# Fitting a minibinder to a mixed polar and nonpolar surface on GST-6.0

A site that mixes hydrocarbon with charge poses an awkward chemical problem: a binder has to shield the nonpolar side chains from water while leaving the charged ones solvated or suitably paired. That was the situation on glutathione S-transferase GST-6.0 from Serratia, where alanine, leucine and isoleucine lay near arginine and glutamate.

Target sequence: MREAYTLLGCRGCGSTIVAAALELTGFPWGYEEVDYDVDSPERDRLLAMNPLGQVPTLILPDDEIMTESAAIILLLHDRAPHAELVA

Starting minibinder, 73 residues: MKTPKEIFIERVKEISAKGTPTDAEVEELAELFQAYVEEDGKKAILVALEENEDNPDVQDIILEVIKEWVKQQ

Predicted structure:
């Protein structure tokens, strides 16, 4: 079974807050580190979905994507209001 | 008087200055984190990360603590 969410991120790139939010939701999720300076399958996947190559990028269970950490937090709150991600 | 948030963040910073936290340190931090969440609610976690966005070492530790805390729930 595919994990429900996949976070494409990097250390120091603002993706940790999304990882924390995912942990709080209880949704199954996986993480892929993207080093933008290195050709890799992860980088190719990111650019195919987000041509600006920005992290964090969240892949939803239906293979749609969401970008921008604030928008991702709002999405996760809407899907898991019990996590209380938004005041 | 220090709040649960201040106690948690100060301890995270002390541990981060020494390097990678031990399993015992992560469990200690999870207890402090429990007190912080009890006082401020679950949104406190995102506030802590936002307020420390320029410190990846602190953010790494907070994430590990969240994972341990969630496991204990």
């Amino acid at each position: 079974m595919r994990e429900a969410y996949t976070l494409l991120g990097c250390r120091g790139c603002g993706s940790t807050i999304v990882a924390a939010a995912l942990e709080l939701t209880g949704f199954p999720w996986g993480y892929e580190e993207v080093d933008y300076d290195v050709d890799s399958p992860e980088r190719d996947r990111l650019l195919a979905m987000n041509p600006l190559g920005q992290v964090p990028t969240l892949i939803l269970p239906d293979d749609e994507i969401m970008t921008e950490s604030a928008a991702i937090i709002l999405l996760l709150h809407d899907r898991a209001p019990h996590a209380e991600l938004v005041a | 008087m220090k709040t649960p948030k201040e106690i948690f963040i100060e301890r995270v910073k002390e541990i981060s200055a020494k390097g990678t936290p031990t399993d015992a340190e992560v469990e200690e931090l999870a207890e402090l984190f429990q007190a912080y969440v009890e006082e401020d609610g679950k949104k406190a976690i995102l506030v802590a990360l936002e307020e420390n966005e320029d410190n990846p070492d602190v953010q790494d530790i907070i994430l590990e603590v969240i994972k341990e805390w969630v496991k204990q729930q």

The binder faced the target with helices 3 and 4. A script chose the substitutions, and each candidate was compared with the reference, meaning the best design up to that point. All structures and binding effects here were computed, and only experiments could confirm them.

## 1. K43R

Arginine in place of Lys43, on binder helix 3, was predicted to be tolerated. The lysine had only grazed target Glu84 and Ala87, whereas the arginine lay against Leu85, Val86 and Ala87 in the same target loop. The charge stayed positive, and the closer contact brought no evident benefit, so the starting design remained the reference.

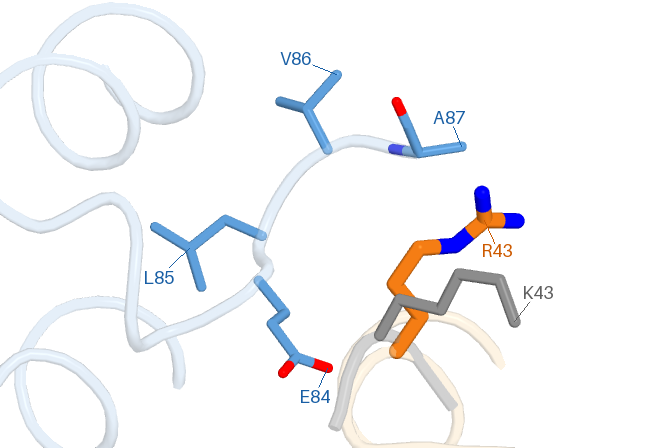
K43R beside target Glu84 to Ala87, with the old side chain in gray, the new one in orange and target residues in blue. Dashes in these pictures mark polar contacts in a single prediction; the discussion ignores those that don't recur across predictions.

## 2. T3S

This candidate matched the reference in silico and was not kept. Binder position 3 sat in a loop, where neither threonine nor serine made lasting contact with the target. Removing a methyl group while keeping the hydroxyl presumably changed little.

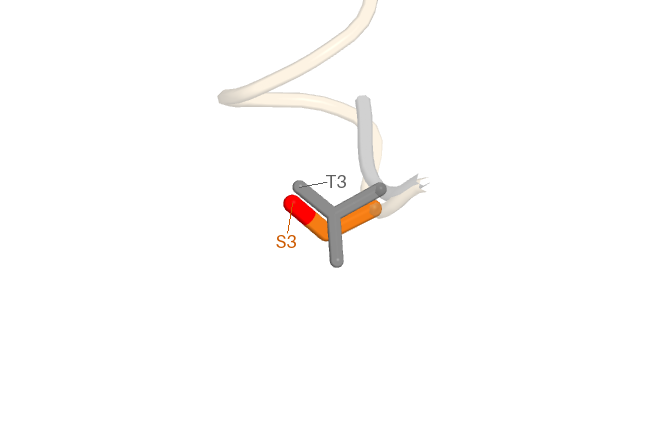
T3S, with no target residue near enough to be drawn.

## 3. K67Y

Tyrosine at position 67 of binder helix 4 was predicted to be severely damaging. Lys67 had rested against target Glu23, placing a flexible, positive side chain beside an acid. With tyrosine, the binder could not be placed reliably on the target, so there were no new contacts to interpret. Lost charge complementarity and the bulk of the ring were both plausible causes.

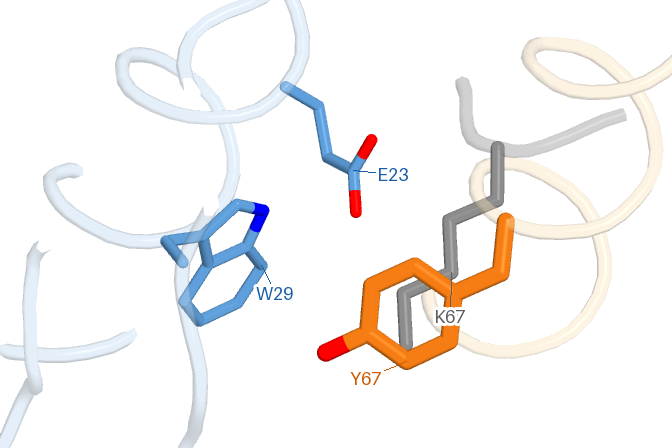
K67Y with target Glu23 and Trp29.

## 4. K42D

Reversing the charge at position 42 of binder helix 3 was tolerated in the prediction. Like the lysine, the aspartate touched target Glu84, although this now brought negative charges together. Binder Leu46 also picked up contact with target Leu24. Either the repulsion was weak or the extra packing offset it, and the reference was unchanged.

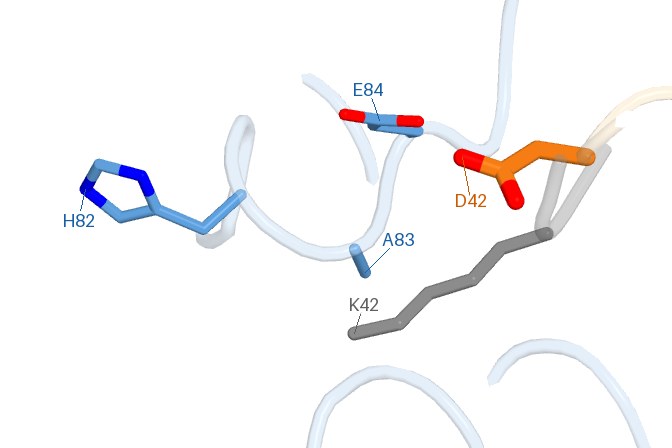
K42D with target His82, Ala83 and Glu84.

## 5. Q59Y

The Q59Y candidate underperformed by a wide margin in silico. Gln59, on binder helix 4, had sat against target Thr16, and its replacement left no dependable model of the complex. A rigid aromatic ring may have been too large for the space beside that target helix, though no clash could be established.

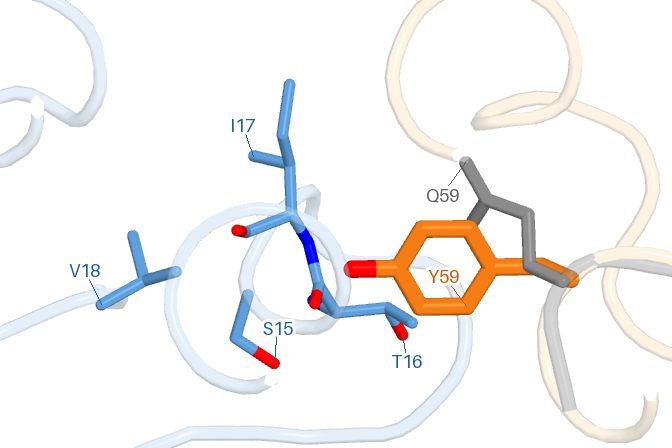
Q59Y laid onto the earlier design's pose, with target Ser15, Thr16, Ile17 and Val18.

## 6. K67E

Glutamate at binder position 67 was predicted to be damaging. It still reached target Glu23, as lysine had, but now set one carboxylate near another, making repulsion the likely cost. Together with the tyrosine result, this suggested that the positive charge of Lys67 was useful, and the lysine stayed.

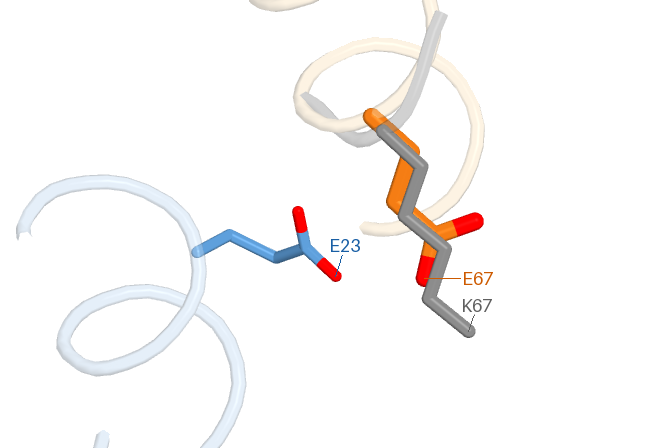
K67E with target Glu23.

## 7. I66E

Replacing Ile66 on binder helix 4 with glutamate was predicted to be tolerated. Isoleucine had touched target Ala20, while glutamate extended across Ala20, Glu23 and Leu24. Binder Ile45 and Leu46 also gained contact with target Ala20. The methylene groups of glutamate may have supplied enough nonpolar surface to stand in for isoleucine, but with no net gain the substitution was dropped.

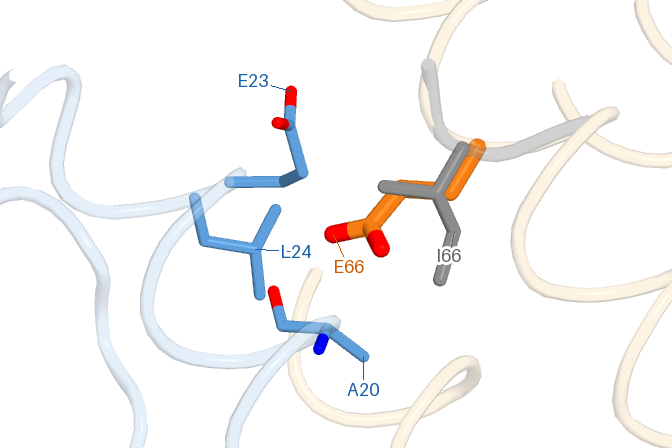
I66E with target Ala20, Glu23 and Leu24.

## 8. K42P

Proline at binder position 42 came out level with the reference in silico and was not adopted. It preserved the contact with target Glu84. Nearby, binder Leu46 gained target Ala20, and binder Ile66 took over from Ile45 against target Leu24. Proline often disrupts helices because it lacks a backbone NH, but this position apparently accommodated it.

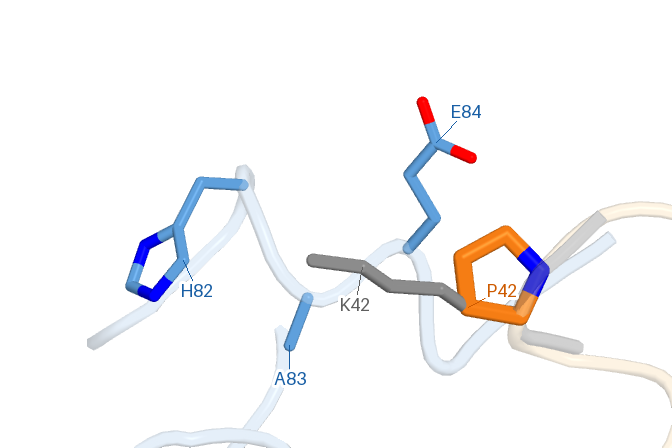
K42P with target His82, Ala83 and Glu84.

## 9. L63V

Shortening Leu63 on binder helix 4 to valine was predicted to be highly damaging. Leucine had fitted against target Thr16, Ala19 and Ala20, whereas valine only brushed Thr16. Alanines project very little from a helix, so a partner must reach in to cover them. Valine probably fell short, and its lower helix propensity may have added to the cost.

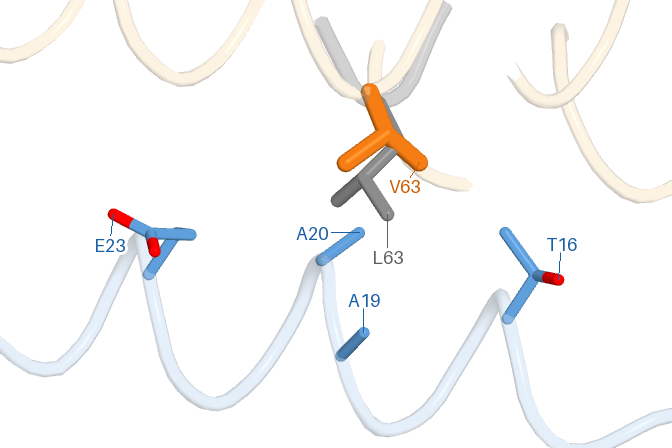
L63V with target Thr16, Ala19, Ala20 and Glu23.

## 10. L46V

With valine at position 46 of binder helix 3, the candidate underperformed in silico. Leu46 had spanned target Ile17, in a helix, and target Leu85, in a loop. Valine held on to Ile17 alone. The shorter side chain seemed unable to join these nonpolar surfaces, so leucine was retained.

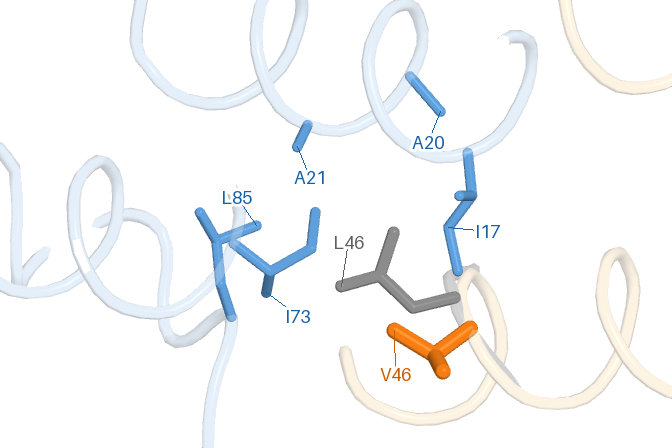
L46V with target Ile17, Ala20, Ala21, Ile73 and Leu85.

## 11. K42R

The prediction for arginine at binder position 42 was neutral. The lysine's contact with target Glu84 gave way to a hydrogen bond with the backbone of target Leu24. An interface hydrogen bond replaces bonds to water, which may explain why this exchange brought no net gain. The reference kept its lysine.

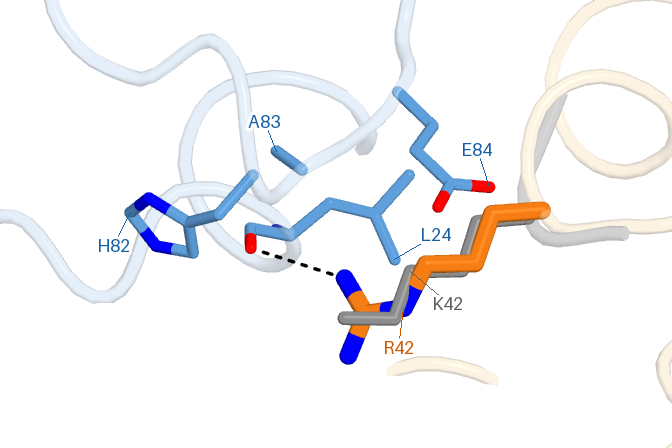
K42R with target Leu24, His82, Ala83 and Glu84.

## 12. P56A

Alanine was predicted to be tolerated in place of Pro56 on binder helix 4. Both residues lay against target Arg11, suggesting that a small nonpolar side chain sufficed and the proline ring was dispensable. The substitution was not carried forward.

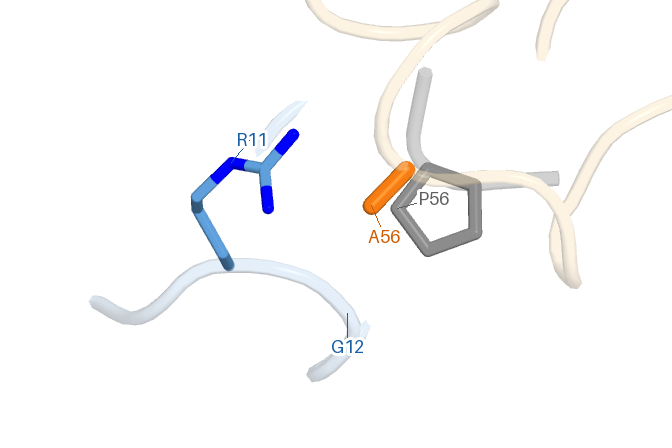
P56A with target Arg11 and Gly12.

## 13. K42W

Tryptophan at binder position 42 underperformed badly in silico. Where lysine had touched target Glu84, the indole also reached Leu24 and Leu85, and binder Trp69 gained contact with target Leu24. However, binder Leu46 lost target Leu85. Since aspartate, proline and arginine had all been tolerated, the broad, rigid ring was the likely problem: it may have won its contacts by displacing more useful packing.

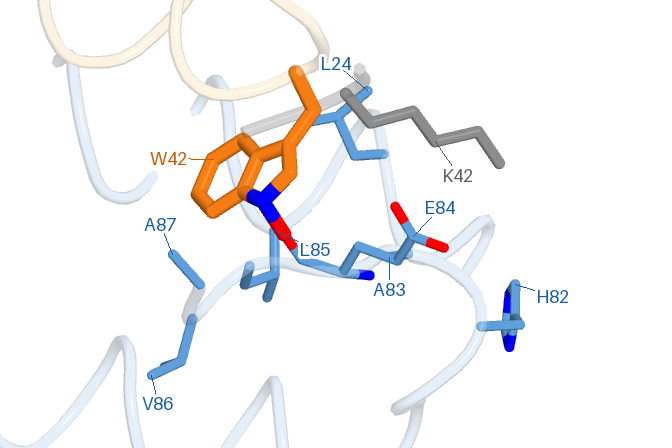
K42W with target Leu24 and His82 to Ala87.

## 14. Q59N

Trimming binder Gln59 to asparagine was predicted to be damaging. The amide remained, but on a side chain shorter by one methylene, and the contact with target Thr16 became marginal. The loss of that packing was a reasonable explanation, and the reference stood.

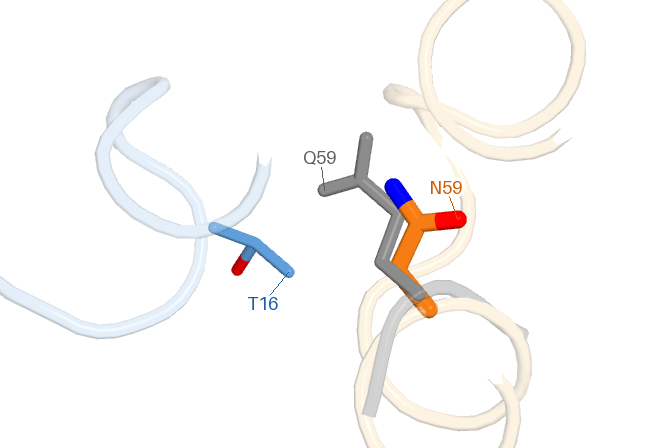
Q59N with target Thr16.

## 15. Q59T

Threonine at binder position 59 was predicted to be tolerated. Unlike asparagine, it maintained the packing with target Thr16, perhaps through its methyl group, so fit appeared to matter more than length alone. Elsewhere, binder Lys43 formed a main-chain hydrogen bond with the backbone of target Glu84, and binder Ile66 replaced Ile45 against target Leu24. These shifts gave no overall advantage, and Gln59 stayed.

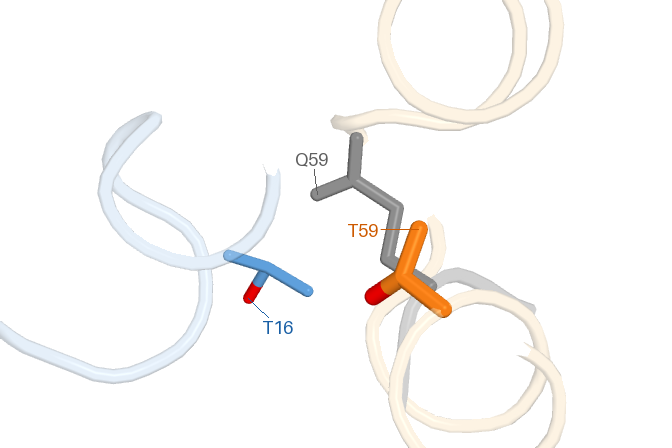
Q59T with target Thr16.

## 16. D60Y

The D60Y candidate underperformed the reference in silico. Asp60, on binder helix 4, had formed a salt bridge with target Arg11. Tyrosine lay against that arginine instead, and binder Pro56 lost its own contact with it. Aromatic rings can interact well with arginine, but here the ring seemed a poor substitute for the charge pair.

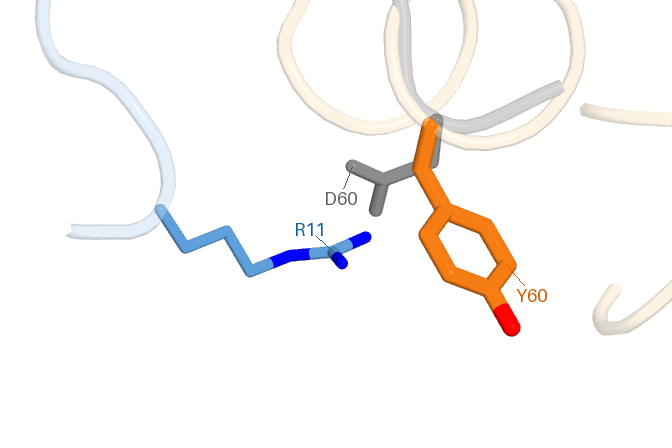
D60Y with target Arg11.

## 17. K43S

Serine at position 43 of binder helix 3 was predicted to be advantageous, and this candidate became the reference. Lysine had made only glancing contact with target Glu84 and Ala87. Ser43 settled against target Val86 and formed a backbone-to-backbone hydrogen bond with Glu84, while binder Ile66 gained target Leu24.

That hydrogen bond did not involve the serine hydroxyl. More likely, the small side chain let the main chains approach comfortably, a benefit that long arginine had not offered. The same bond had appeared with Q59T without an improvement, so it was probably only part of the explanation.

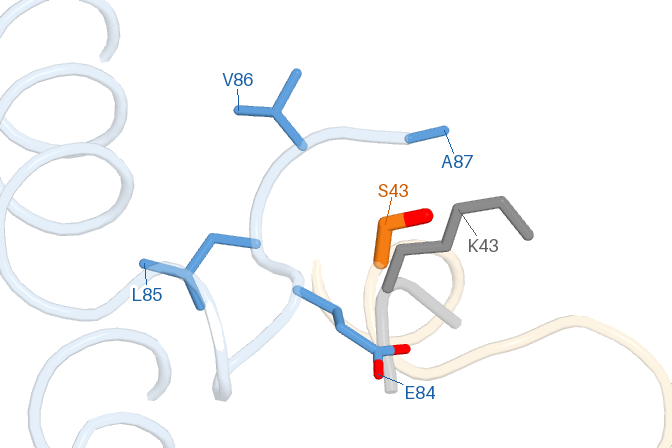
K43S with target Glu84, Leu85, Val86 and Ala87.

## 18. L46K

Against the reference carrying Ser43, lysine at binder position 46 was predicted to be damaging. Leu46 had contacted target Ile17, Ile73 and Leu85 in that design, and lysine retained only Ile17. Binder Lys42 also lost a hydrogen bond to the backbone of target His82, and Ser43 lost its hold on target Glu84 and Val86.

A charged group was presumably ill suited to this nonpolar cluster. As with valine, losing target Leu85 went with a poorer result, and Leu46 was kept.

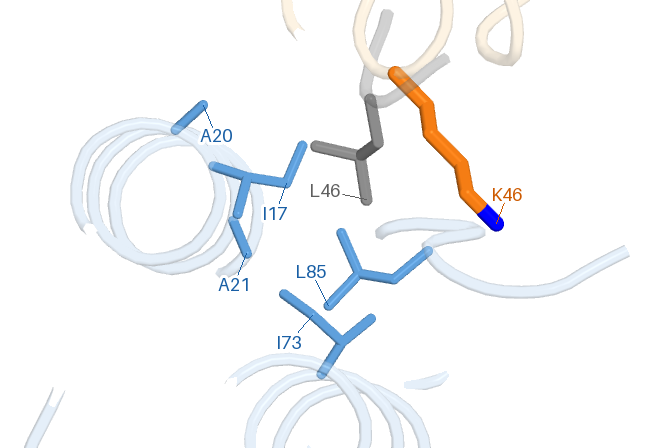
L46K with target Ile17, Ala20, Ala21, Ile73 and Leu85.

## 19. F33I

Isoleucine in place of Phe33, on binder helix 2, outperformed the reference in silico and was kept alongside Ser43. Neither residue made persistent contact with the target, and the only contact change noted was that binder Leu46 lost target Ile73. The contacts therefore did not explain the gain. Altered packing within the binder was one untested possibility.

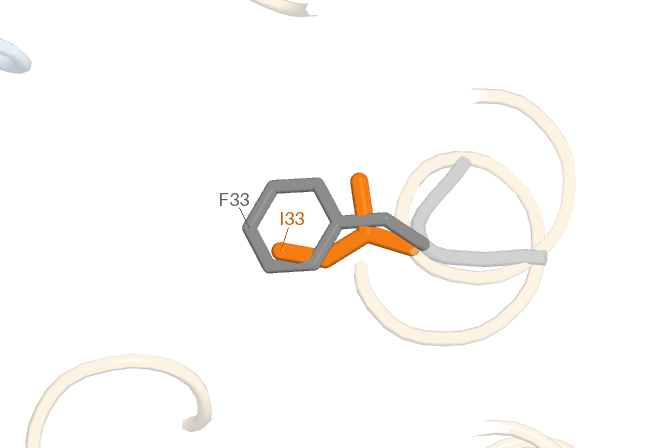
F33I, with no target residue close enough to appear.

## The resulting design and what the predictions favored

The best design was K43S/F33I, which far outperformed the starting minibinder in silico and had a confidently predicted interface.

Final sequence: MKTPKEIFIERVKEISAKGTPTDAEVEELAELIQAYVEEDGKSAILVALEENEDNPDVQDIILEVIKEWVKQQ

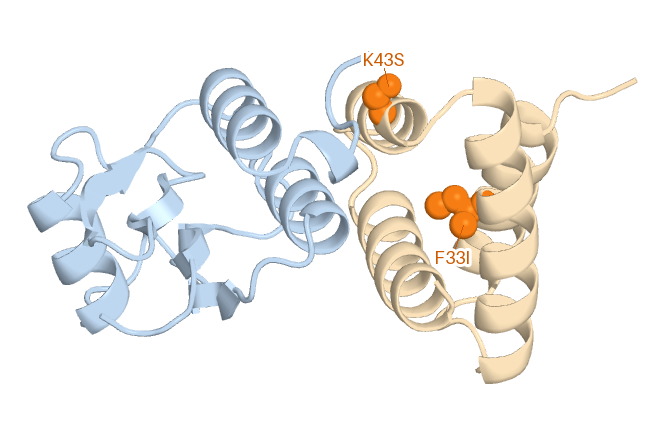
The whole final complex, with the target in pale blue, the binder in pale orange and the K43S/F33I side chains as orange spheres.

The predictions favored a nonpolar center with enough reach. Binder Leu63 covered target Thr16, Ala19 and Ala20, while binder Leu46 linked target Ile17 and Ala20 to Leu85. Around them, binder Leu49 and Glu50 met target Ile17, and binder Ile66 and Trp69 met target Leu24. Of those surrounding residues only Ile66 was varied, and it accepted glutamate.

Near the target's charges, the models preferred binder Asp60 paired with target Arg11, which also formed a salt bridge with binder Asp57, and binder Lys67 beside target Glu23. Binder position 59 did best with a side chain that stayed against target Thr16, either glutamine or threonine. At the target's Glu84 to Val86 loop, small serine was the best residue tried at binder position 43, while position 42 accepted either charge or proline.

The changes to avoid, according to these predictions, were shortening either central leucine, placing lysine at binder position 46, reversing the charge at 67 and using asparagine at 59. Large aromatic side chains were disfavored at binder positions 42, 59, 60 and 67. Overall, the models favored leucines that reached the nonpolar surface, complementary charges at target Arg11 and Glu23, and a small residue where the two backbones met.